# Designing a minibinder against TsaE

How can a small protein grip a surface that mixes an exposed strand edge, greasy side chains and charges of both signs? It has to satisfy backbone hydrogen bonds and cover nonpolar groups without stranding a charge away from water. This site on the tRNA threonylcarbamoyladenosine biosynthesis protein TsaE, from Candidatus Gottesmanbacteria, poses that problem.

Target sequence: MKYITSNVAETEQIAKSIGERLKGGEVLCLYGDLGSGKTTFTQALGRHIGIKKRILSPTFIIVRHYDIDNKIIRNFYHLDLYRLSSIEESQDLDINQFLGKPGNITVIEWPEKIEKIIQKKRINIYFKYINENTREITVDG

Starting binder, 86 residues: MSEESRIRLIAAIPEVLKIIQEKDGNVDYFIVRYGGKPYSVTVKQLEPSNPGRYKFIIEDPDGDTIEVRARLRKGKPPLAYLREKN

Predicted complex (target, then binder):
Amino acid sequence: MKYITSNVAETEQIAKSIGERLKGGEVLCLYGDLGSGKTTFTQALGRHIGIKKRILSPTFIIVRHYDIDNKIIRNFYHLDLYRLSSIEESQDLDINQFLGKPGNITVIEWPEKIEKIIQKKRINIYFKYINENTREITVDG
Amino acid sequence: MSEESRIRLIAAIPEVLKIIQEKDGNVDYFIVRYGGKPYSVTVKQLEPSNPGRYKFIIEDPDGDTIEVRARLRKGKPPLAYLREKN
């Protein structure tokens, strides 16, 4: 499904629409350059699934784990791998312990940094900067 | 803890990490001023077999705390890991 967005609110609506179909265990891989809308999408998705705190995305925190008070989706993991220098550095994160597990939603920014360890069953979302007010978002999965 | 305190504690993390990195993790406790306020920091190495991994607790003057896990890297900014209860 391909979308053309004209503002932040339209990106947030796409996140809400995807959030409505999540059942736990999904892995969302977000591809695109800086400023393409990935973090806006992630923040809106987190709010939709029940994260009440403001989602902060300082670049020095590469894994954020939120407990969610919900019987179906109990954990939200947000990975921003921009600063990751090698796949070896990801081994200390024990990603296999939470990635794709029931009750977990995992959102990965810069998934190409760890492509080899991401499961085949996933939702790939491509963010393309078109111009200041326009993004193209492609959802595959 | 208030949302304002949470935001200030998180914002202090880079200065705390800078100090831990400058000491090469050889510090158990220190006080850092951030935004004009003193924050106390307790540091613990998580794994002897992986000496670059640390946990630290930052406490503000009101007694509110956050716990952060970090990995120190030679010649690179540290990586940080934050778990928050909703």

The binder's strand 5 pairs with the target backbone from F60 to D67. Its helix 1 lies against target K53, R54, L56 and F60, while its basic residues face target E89 and D92. All structures and binding outcomes here are computed, not measured. Each variant is built on the current lead, initially the starting design, and mutations always refer to the binder.

## 1. K76T+R83S+N86T

This variant is predicted to underperform the current lead. K76 and R83 form salt bridges with target E89 and D67, and N86 hydrogen-bonds to the backbone of target G50 and K52. The short, neutral replacements cannot form salt bridges, and the complex has no reliable model.

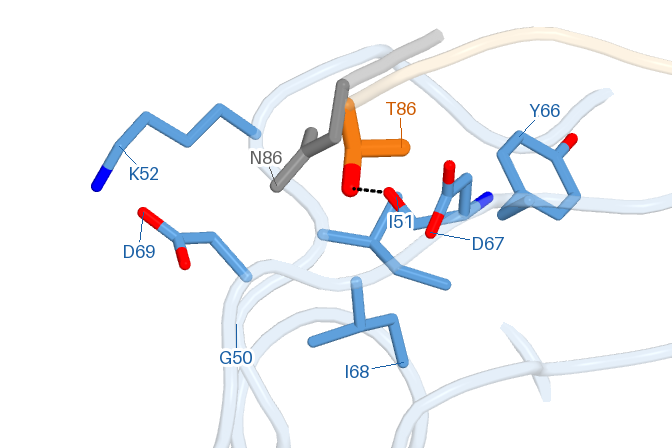
N86T near target G50, K52 and D67, with the old side chain gray, the new one orange and target residues blue. Only one of the repeated predictions is pictured each time, with dashes for its possible hydrogen bonds; the discussion ignores those that don't recur across predictions.

## 2. N86R

Predicted affinity after N86R is about unchanged. The binder's last residue leaves target G50, I51 and K52 to lie along D67, I68 and D69, forming a salt bridge with D69. One set of contacts seems to pay for the other, and the mutation is not kept.

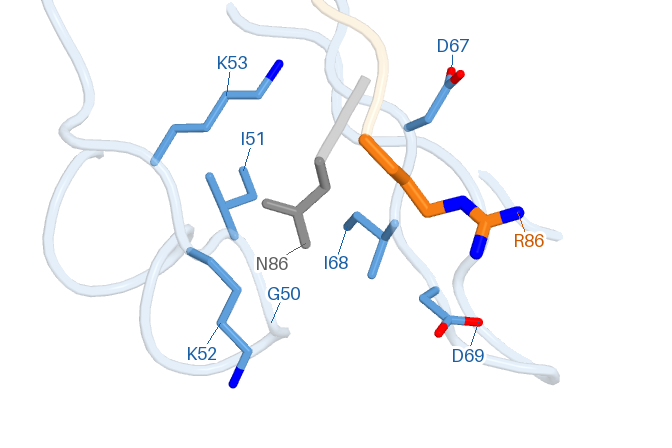
N86R with target G50 to K53 and D67 to D69.

## 3. P14G+L17F+E84Q

The modelled bond is about as strong as the lead's. G14 largely lets go of target F60, while the larger F17 now rests against it, a plausible compensation. Q84 retains glutamate's backbone pairing and its contact with target Y66. Binder K76 loses its salt bridge with target E89, which L79 now touches. The lead stays.

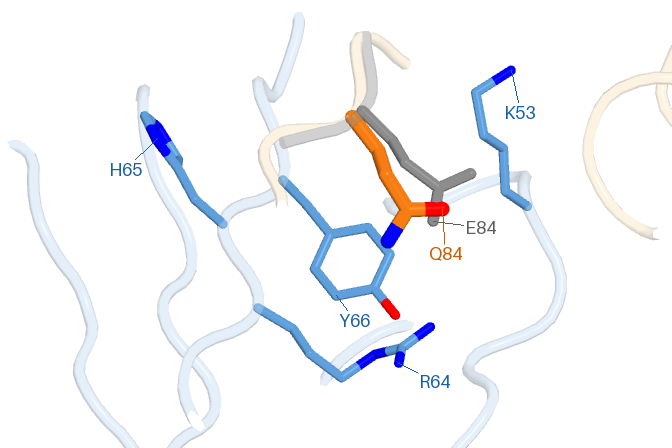
E84Q beside target K53, R64, H65 and Y66.

## 4. R53Q+L82E+R83L

These mutations yield a looser predicted binder, with no dependable placement on the target. Binder R53 only grazes target D92, so strand 5 is the likelier trouble: L82E puts a charge against target I61, and R83L removes the partner of target D67.

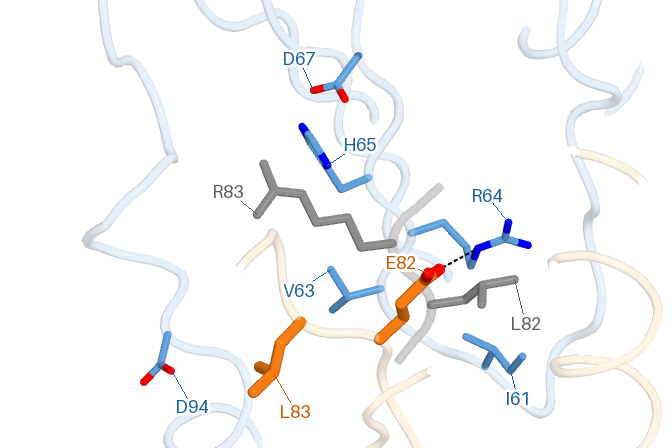
L82E and R83L with target I61, V63, H65 and D67.

## 5. R53S+P77D+R83L

Against the lead, this variant is expected to fall short, and its docking is uncertain. Binder R53 and P77 only brush target D92 and R83, respectively. Suspicion falls on binder position 83, where leucine cannot pair with target D67, although the mutations are not separated.

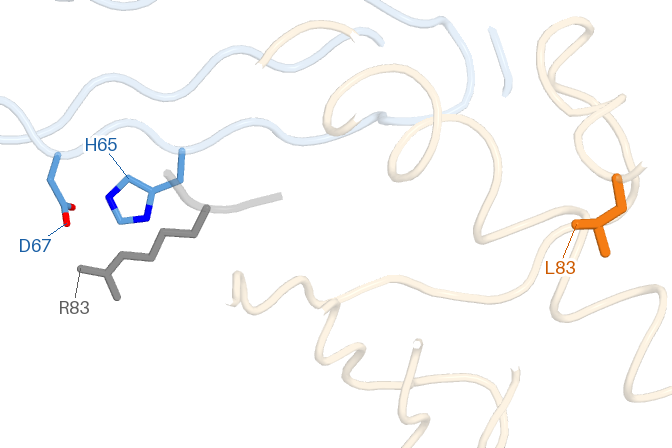
R83L, overlaid on the lead's pose, beside target H65 and D67.

## 6. E3D+R71A+L82Y

Computed affinity drops, and no trustworthy arrangement emerges. E3D shortens the acid that reaches target R54, R71A deletes the salt bridge with target D92, and L82Y brings a bulky ring against target I61. Any of these could contribute.

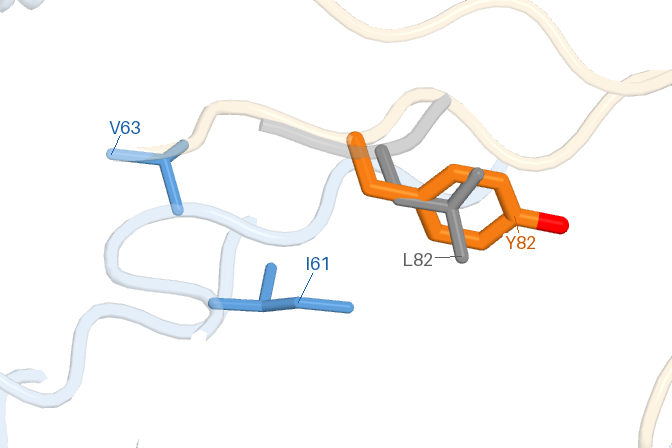
L82Y next to target I61 and V63.

## 7. R6E+L79V+A80F

The predicted bond is weaker than the lead's, and the binding geometry is unresolved. R6E should relieve repulsion from target K53, but may forfeit arginine's hydrogen bond to the target R54 backbone. L79V shortens a side chain touching target I62, and A80F may crowd the strand pairing beside target I61.

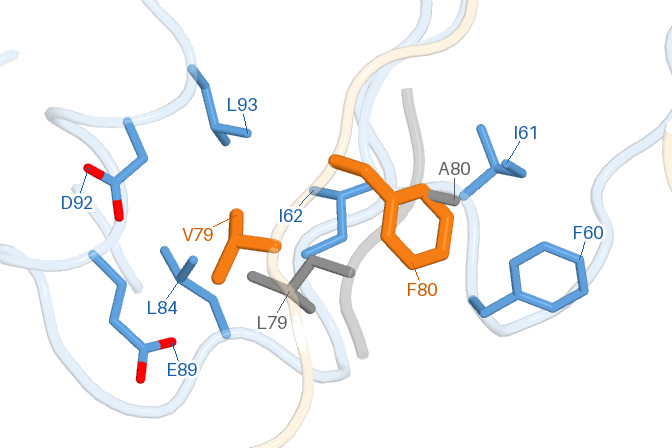
A80F and L79V among target F60, I61, I62 and L93.

## 8. R83A

R83A yields a looser binder in the prediction, with no convincing complex. This single mutation shows that the side chain matters. Arginine lies along target H65 and ends in a salt bridge with D67, and alanine can do neither. Losing those contacts could also account for variants 1, 4 and 5.

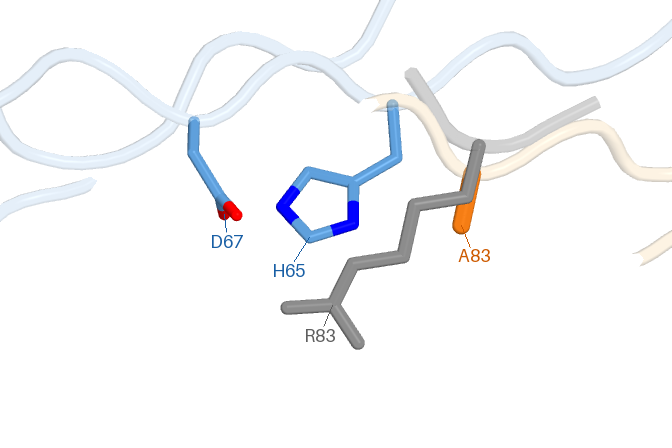
R83A beside target H65 and D67.

## 9. L82D

This variant is predicted to trail the lead and cannot be placed with confidence. Leucine covers target I61 while its backbone pairs with target V63 and H65. Aspartate favors strands less and brings a charge to a nonpolar contact, so it probably undermines both roles.

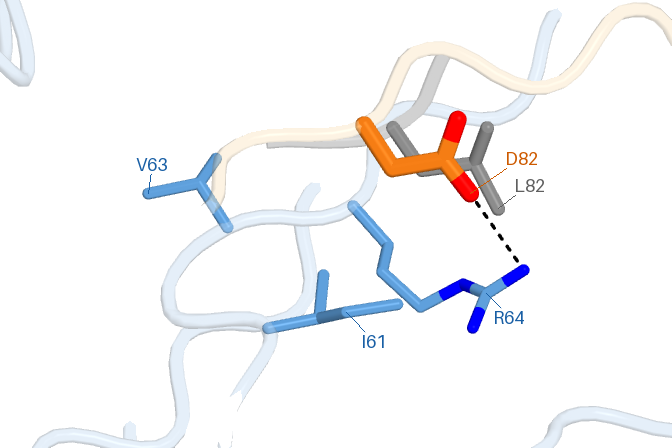
L82D facing target I61, V63 and R64.

## 10. K76V+L82F+E84M

Expected affinity is reduced, with the binder's position left in doubt. K76V removes the polar group that reaches target S85 and E89, L82F enlarges the side chain against target I61, and E84M removes the acid beside target Y66. Their individual costs are unknown from this variant.

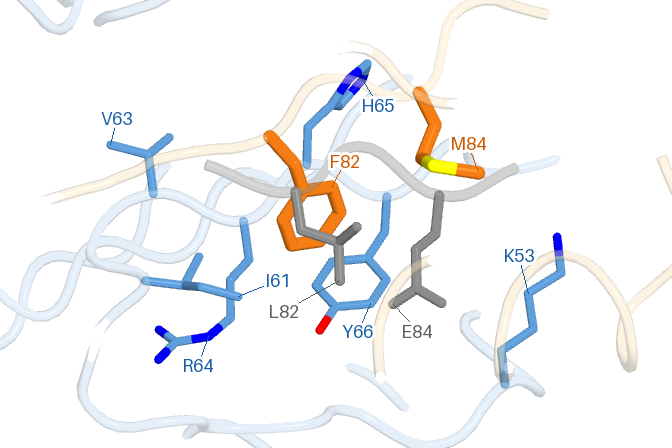
L82F and E84M with target K53, I61, V63 and Y66.

## 11. E84S

The computed bond is weaker than the lead's, and the model offers no firm pose. Serine can in principle make the same backbone hydrogen bonds to target H65 and D67, but has little reach toward target Y66. Because glutamine is tolerated in variant 3, length may matter more than charge here.

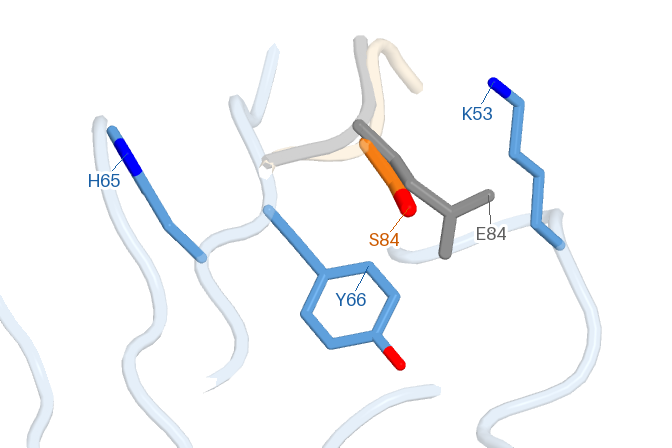
E84S near target K53, H65 and Y66.

## 12. L82F

On its own, L82F yields a looser predicted binder, again without a credible complex. Phenylalanine is nonpolar like leucine, so greasiness is not enough. The space beside target I61 probably suits a branched aliphatic chain better than a rigid ring, consistent with variants 6 and 10.

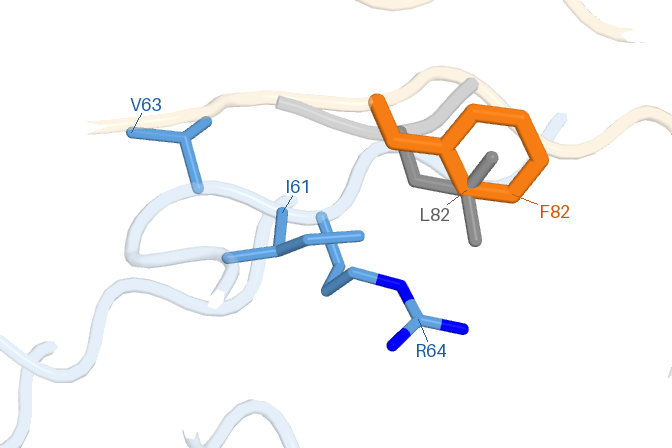
L82F against target I61, V63 and R64.

## 13. P14K+K55R+A80T

This variant is predicted to outperform the lead and replaces it. T80 adds side-chain hydrogen bonds to the backbone of target F60 and I61, while its own backbone pairs with target I62 and V63. K14 covers target F60 as proline did, and position 55 remains without a lasting contact. Binder R53 gains a hydrogen bond to the target D92 backbone, and L79 reaches target L84 and E89. Threonine, small and strand-favoring, is the most direct explanation, but is not tested alone.

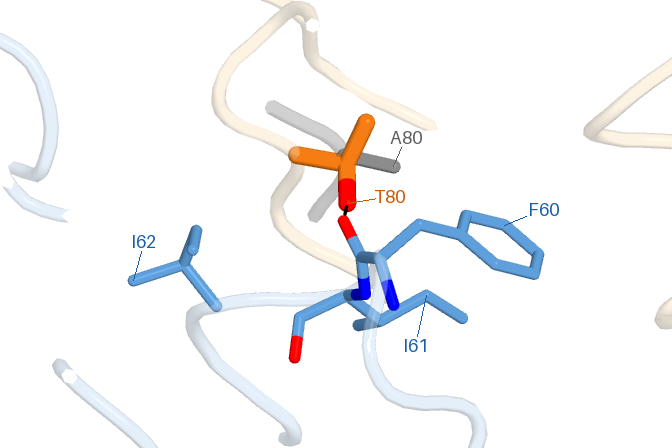
A80T alongside target F60, I61 and I62.

## 14. E3L+R6M+R71Q

Predicted affinity is reduced, and no well-defined binding mode remains. E3 now hardly meets target R54. R6M removes a positive charge near target K53 and R64, but also the group that can hydrogen-bond to the target R54 backbone. R71Q gives up the salt bridge with target D92. These polar losses may outweigh the relief from repulsion.

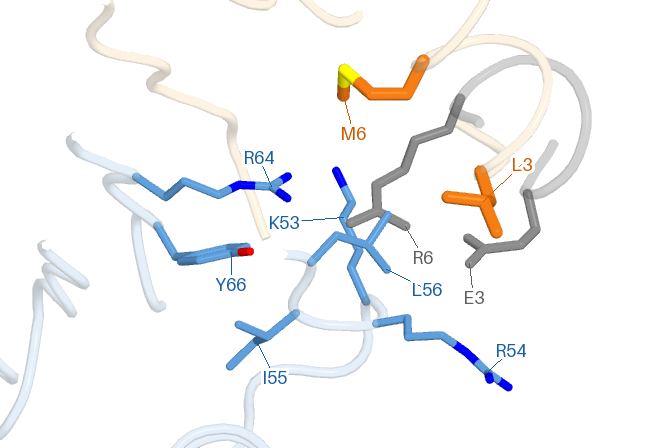
R6M and E3L near target K53, R54, L56 and R64.

## 15. R6Q+T42S+R71K

The modelled bond is stronger than the lead's, and all three mutations carry forward. Q6 rests on target L56, ending arginine's repulsion with target K53 and R64. Binder E3 regains its salt bridge with target R54, and I10 gains target P58 and F60. K71 still touches target D92 without the salt bridge, position 42 stays off the interface, and a few contacts lapse, including binder L79's with target L84. A neutral, polar residue at 6 may seat helix 1 better, though its share is not isolated.

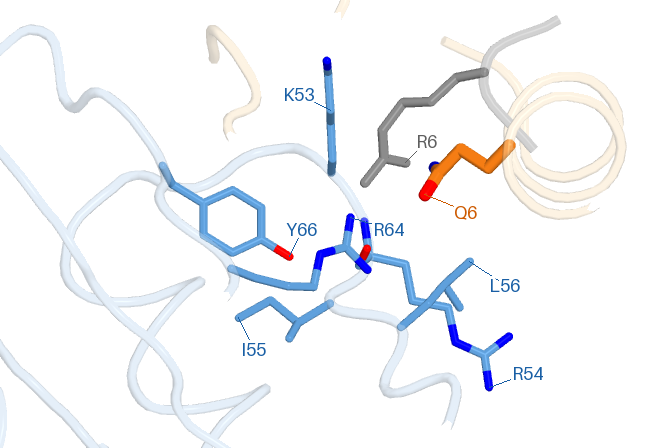
R6Q with target K53, R54, L56 and R64.

## 16. K71Y+L79Y+R83N

These mutations yield a far looser predicted binder, whose placement is unreliable. Tyrosines replace the lysine against target D92 and the leucine against target I62 and E89, possibly crowding both spots. R83N removes the salt bridge with target D67, echoing variant 8.

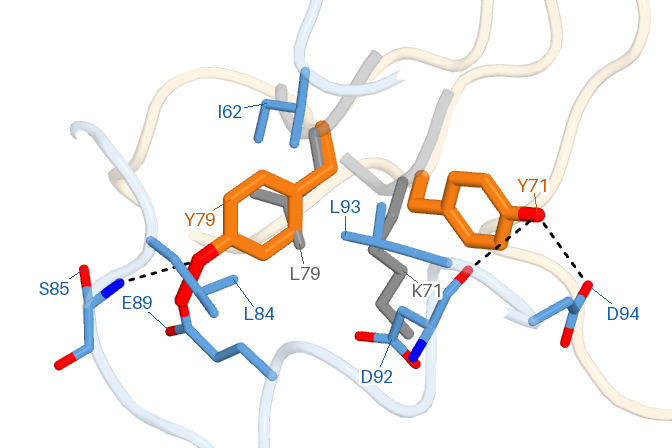
L79Y and K71Y near target I62, E89, D92 and L93.

## 17. F56M

F56M is predicted to beat the lead and is adopted. Neither side chain at this strand 3 position holds a contact with the target. Yet binder T80 now presses on target F60, and Y81 reaches target Y77 and F98. The effect appears indirect, perhaps through repacking that shifts strand 5.

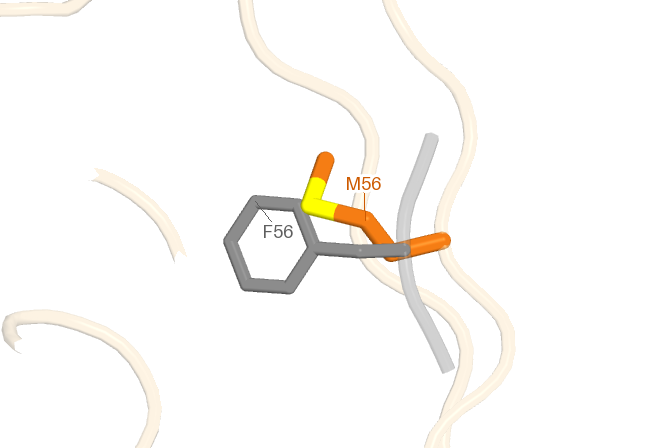
F56M, with no target residue close enough to be drawn.

## 18. G25P+R53K+R73Q

Computed affinity falls sharply, and the docking becomes indeterminate. In the lead, binder R53 hydrogen-bonds to the target D92 backbone and forms a salt bridge with D94, a double role that lysine may not fill. R73Q removes the charge facing target E89. G25P could also strain a loop away from the interface.

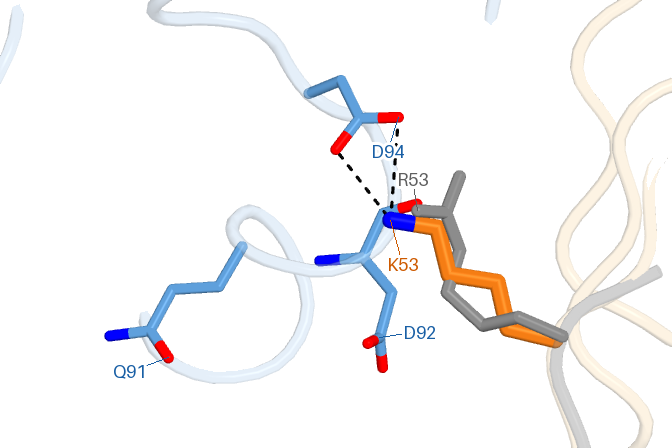
R53K beside target Q91, D92 and D94.

## 19. R69K+R73L+Y81F

The predicted bond is weaker than the lead's. K69 and L73 only skim target D94 and E89, where the arginines form salt bridges. F81 still touches target V63 and H65, but loses tyrosine's hydrogen bond to H65 and its contacts with target Y77 and F98. Binder K76 picks up target S85 and E89, apparently too little to compensate.

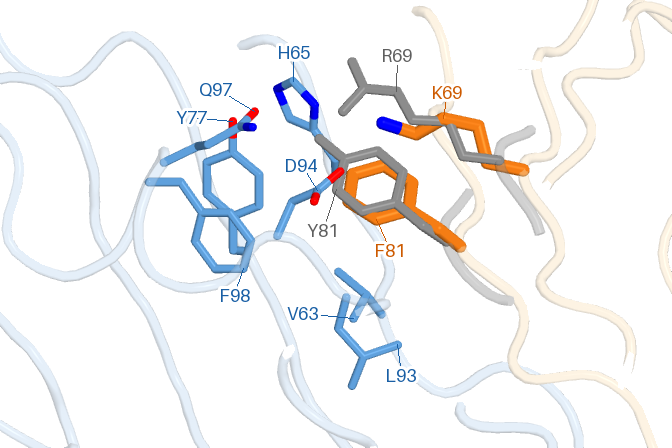
Y81F and R69K with target V63, H65, Y77, D94 and F98.

## The final design and what the target wants

The best design is variant 17, which carries R6Q+P14K+T42S+K55R+F56M+R71K+A80T. It is predicted to bind far better than the starting design, with a confidently modelled interface.

Final sequence: MSEESQIRLIAAIKEVLKIIQEKDGNVDYFIVRYGGKPYSVSVKQLEPSNPGRYRMIIEDPDGDTIEVRAKLRKGKPPLTYLREKN

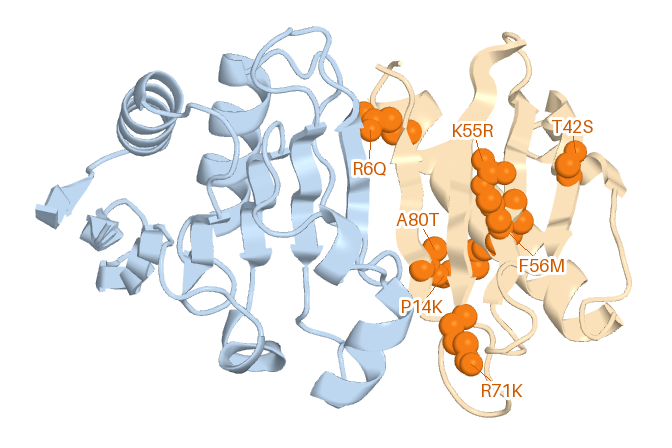
The final complex, with the target pale blue, the binder pale orange and side chains that differ from the start as orange spheres.

The predictions favor a binder strand paired with the target backbone from I62 to H65. The clearest preferences are leucine at 82 against target I61, arginine at 83 for target H65 and D67, and a long polar side chain at 84, where glutamate finally pairs with target K53 and R64. Evidence from combined mutations also favors threonine at 80, and tyrosine at 81 against target H65, Y77 and F98.

On one flank, the models favor arginines at binder 53, 69 and 73 facing target D92, D94 and E89. On the other, they favor neutral Q6 beside target K53, with binder I10, I13, K14 and L17 covering target F60. Behind the interface, methionine is preferred to phenylalanine at binder 56.

The predictions argue against acids or aromatic rings at 82, short side chains at 83 or 84, and stripping away the positive charges that face the target's acidic patch.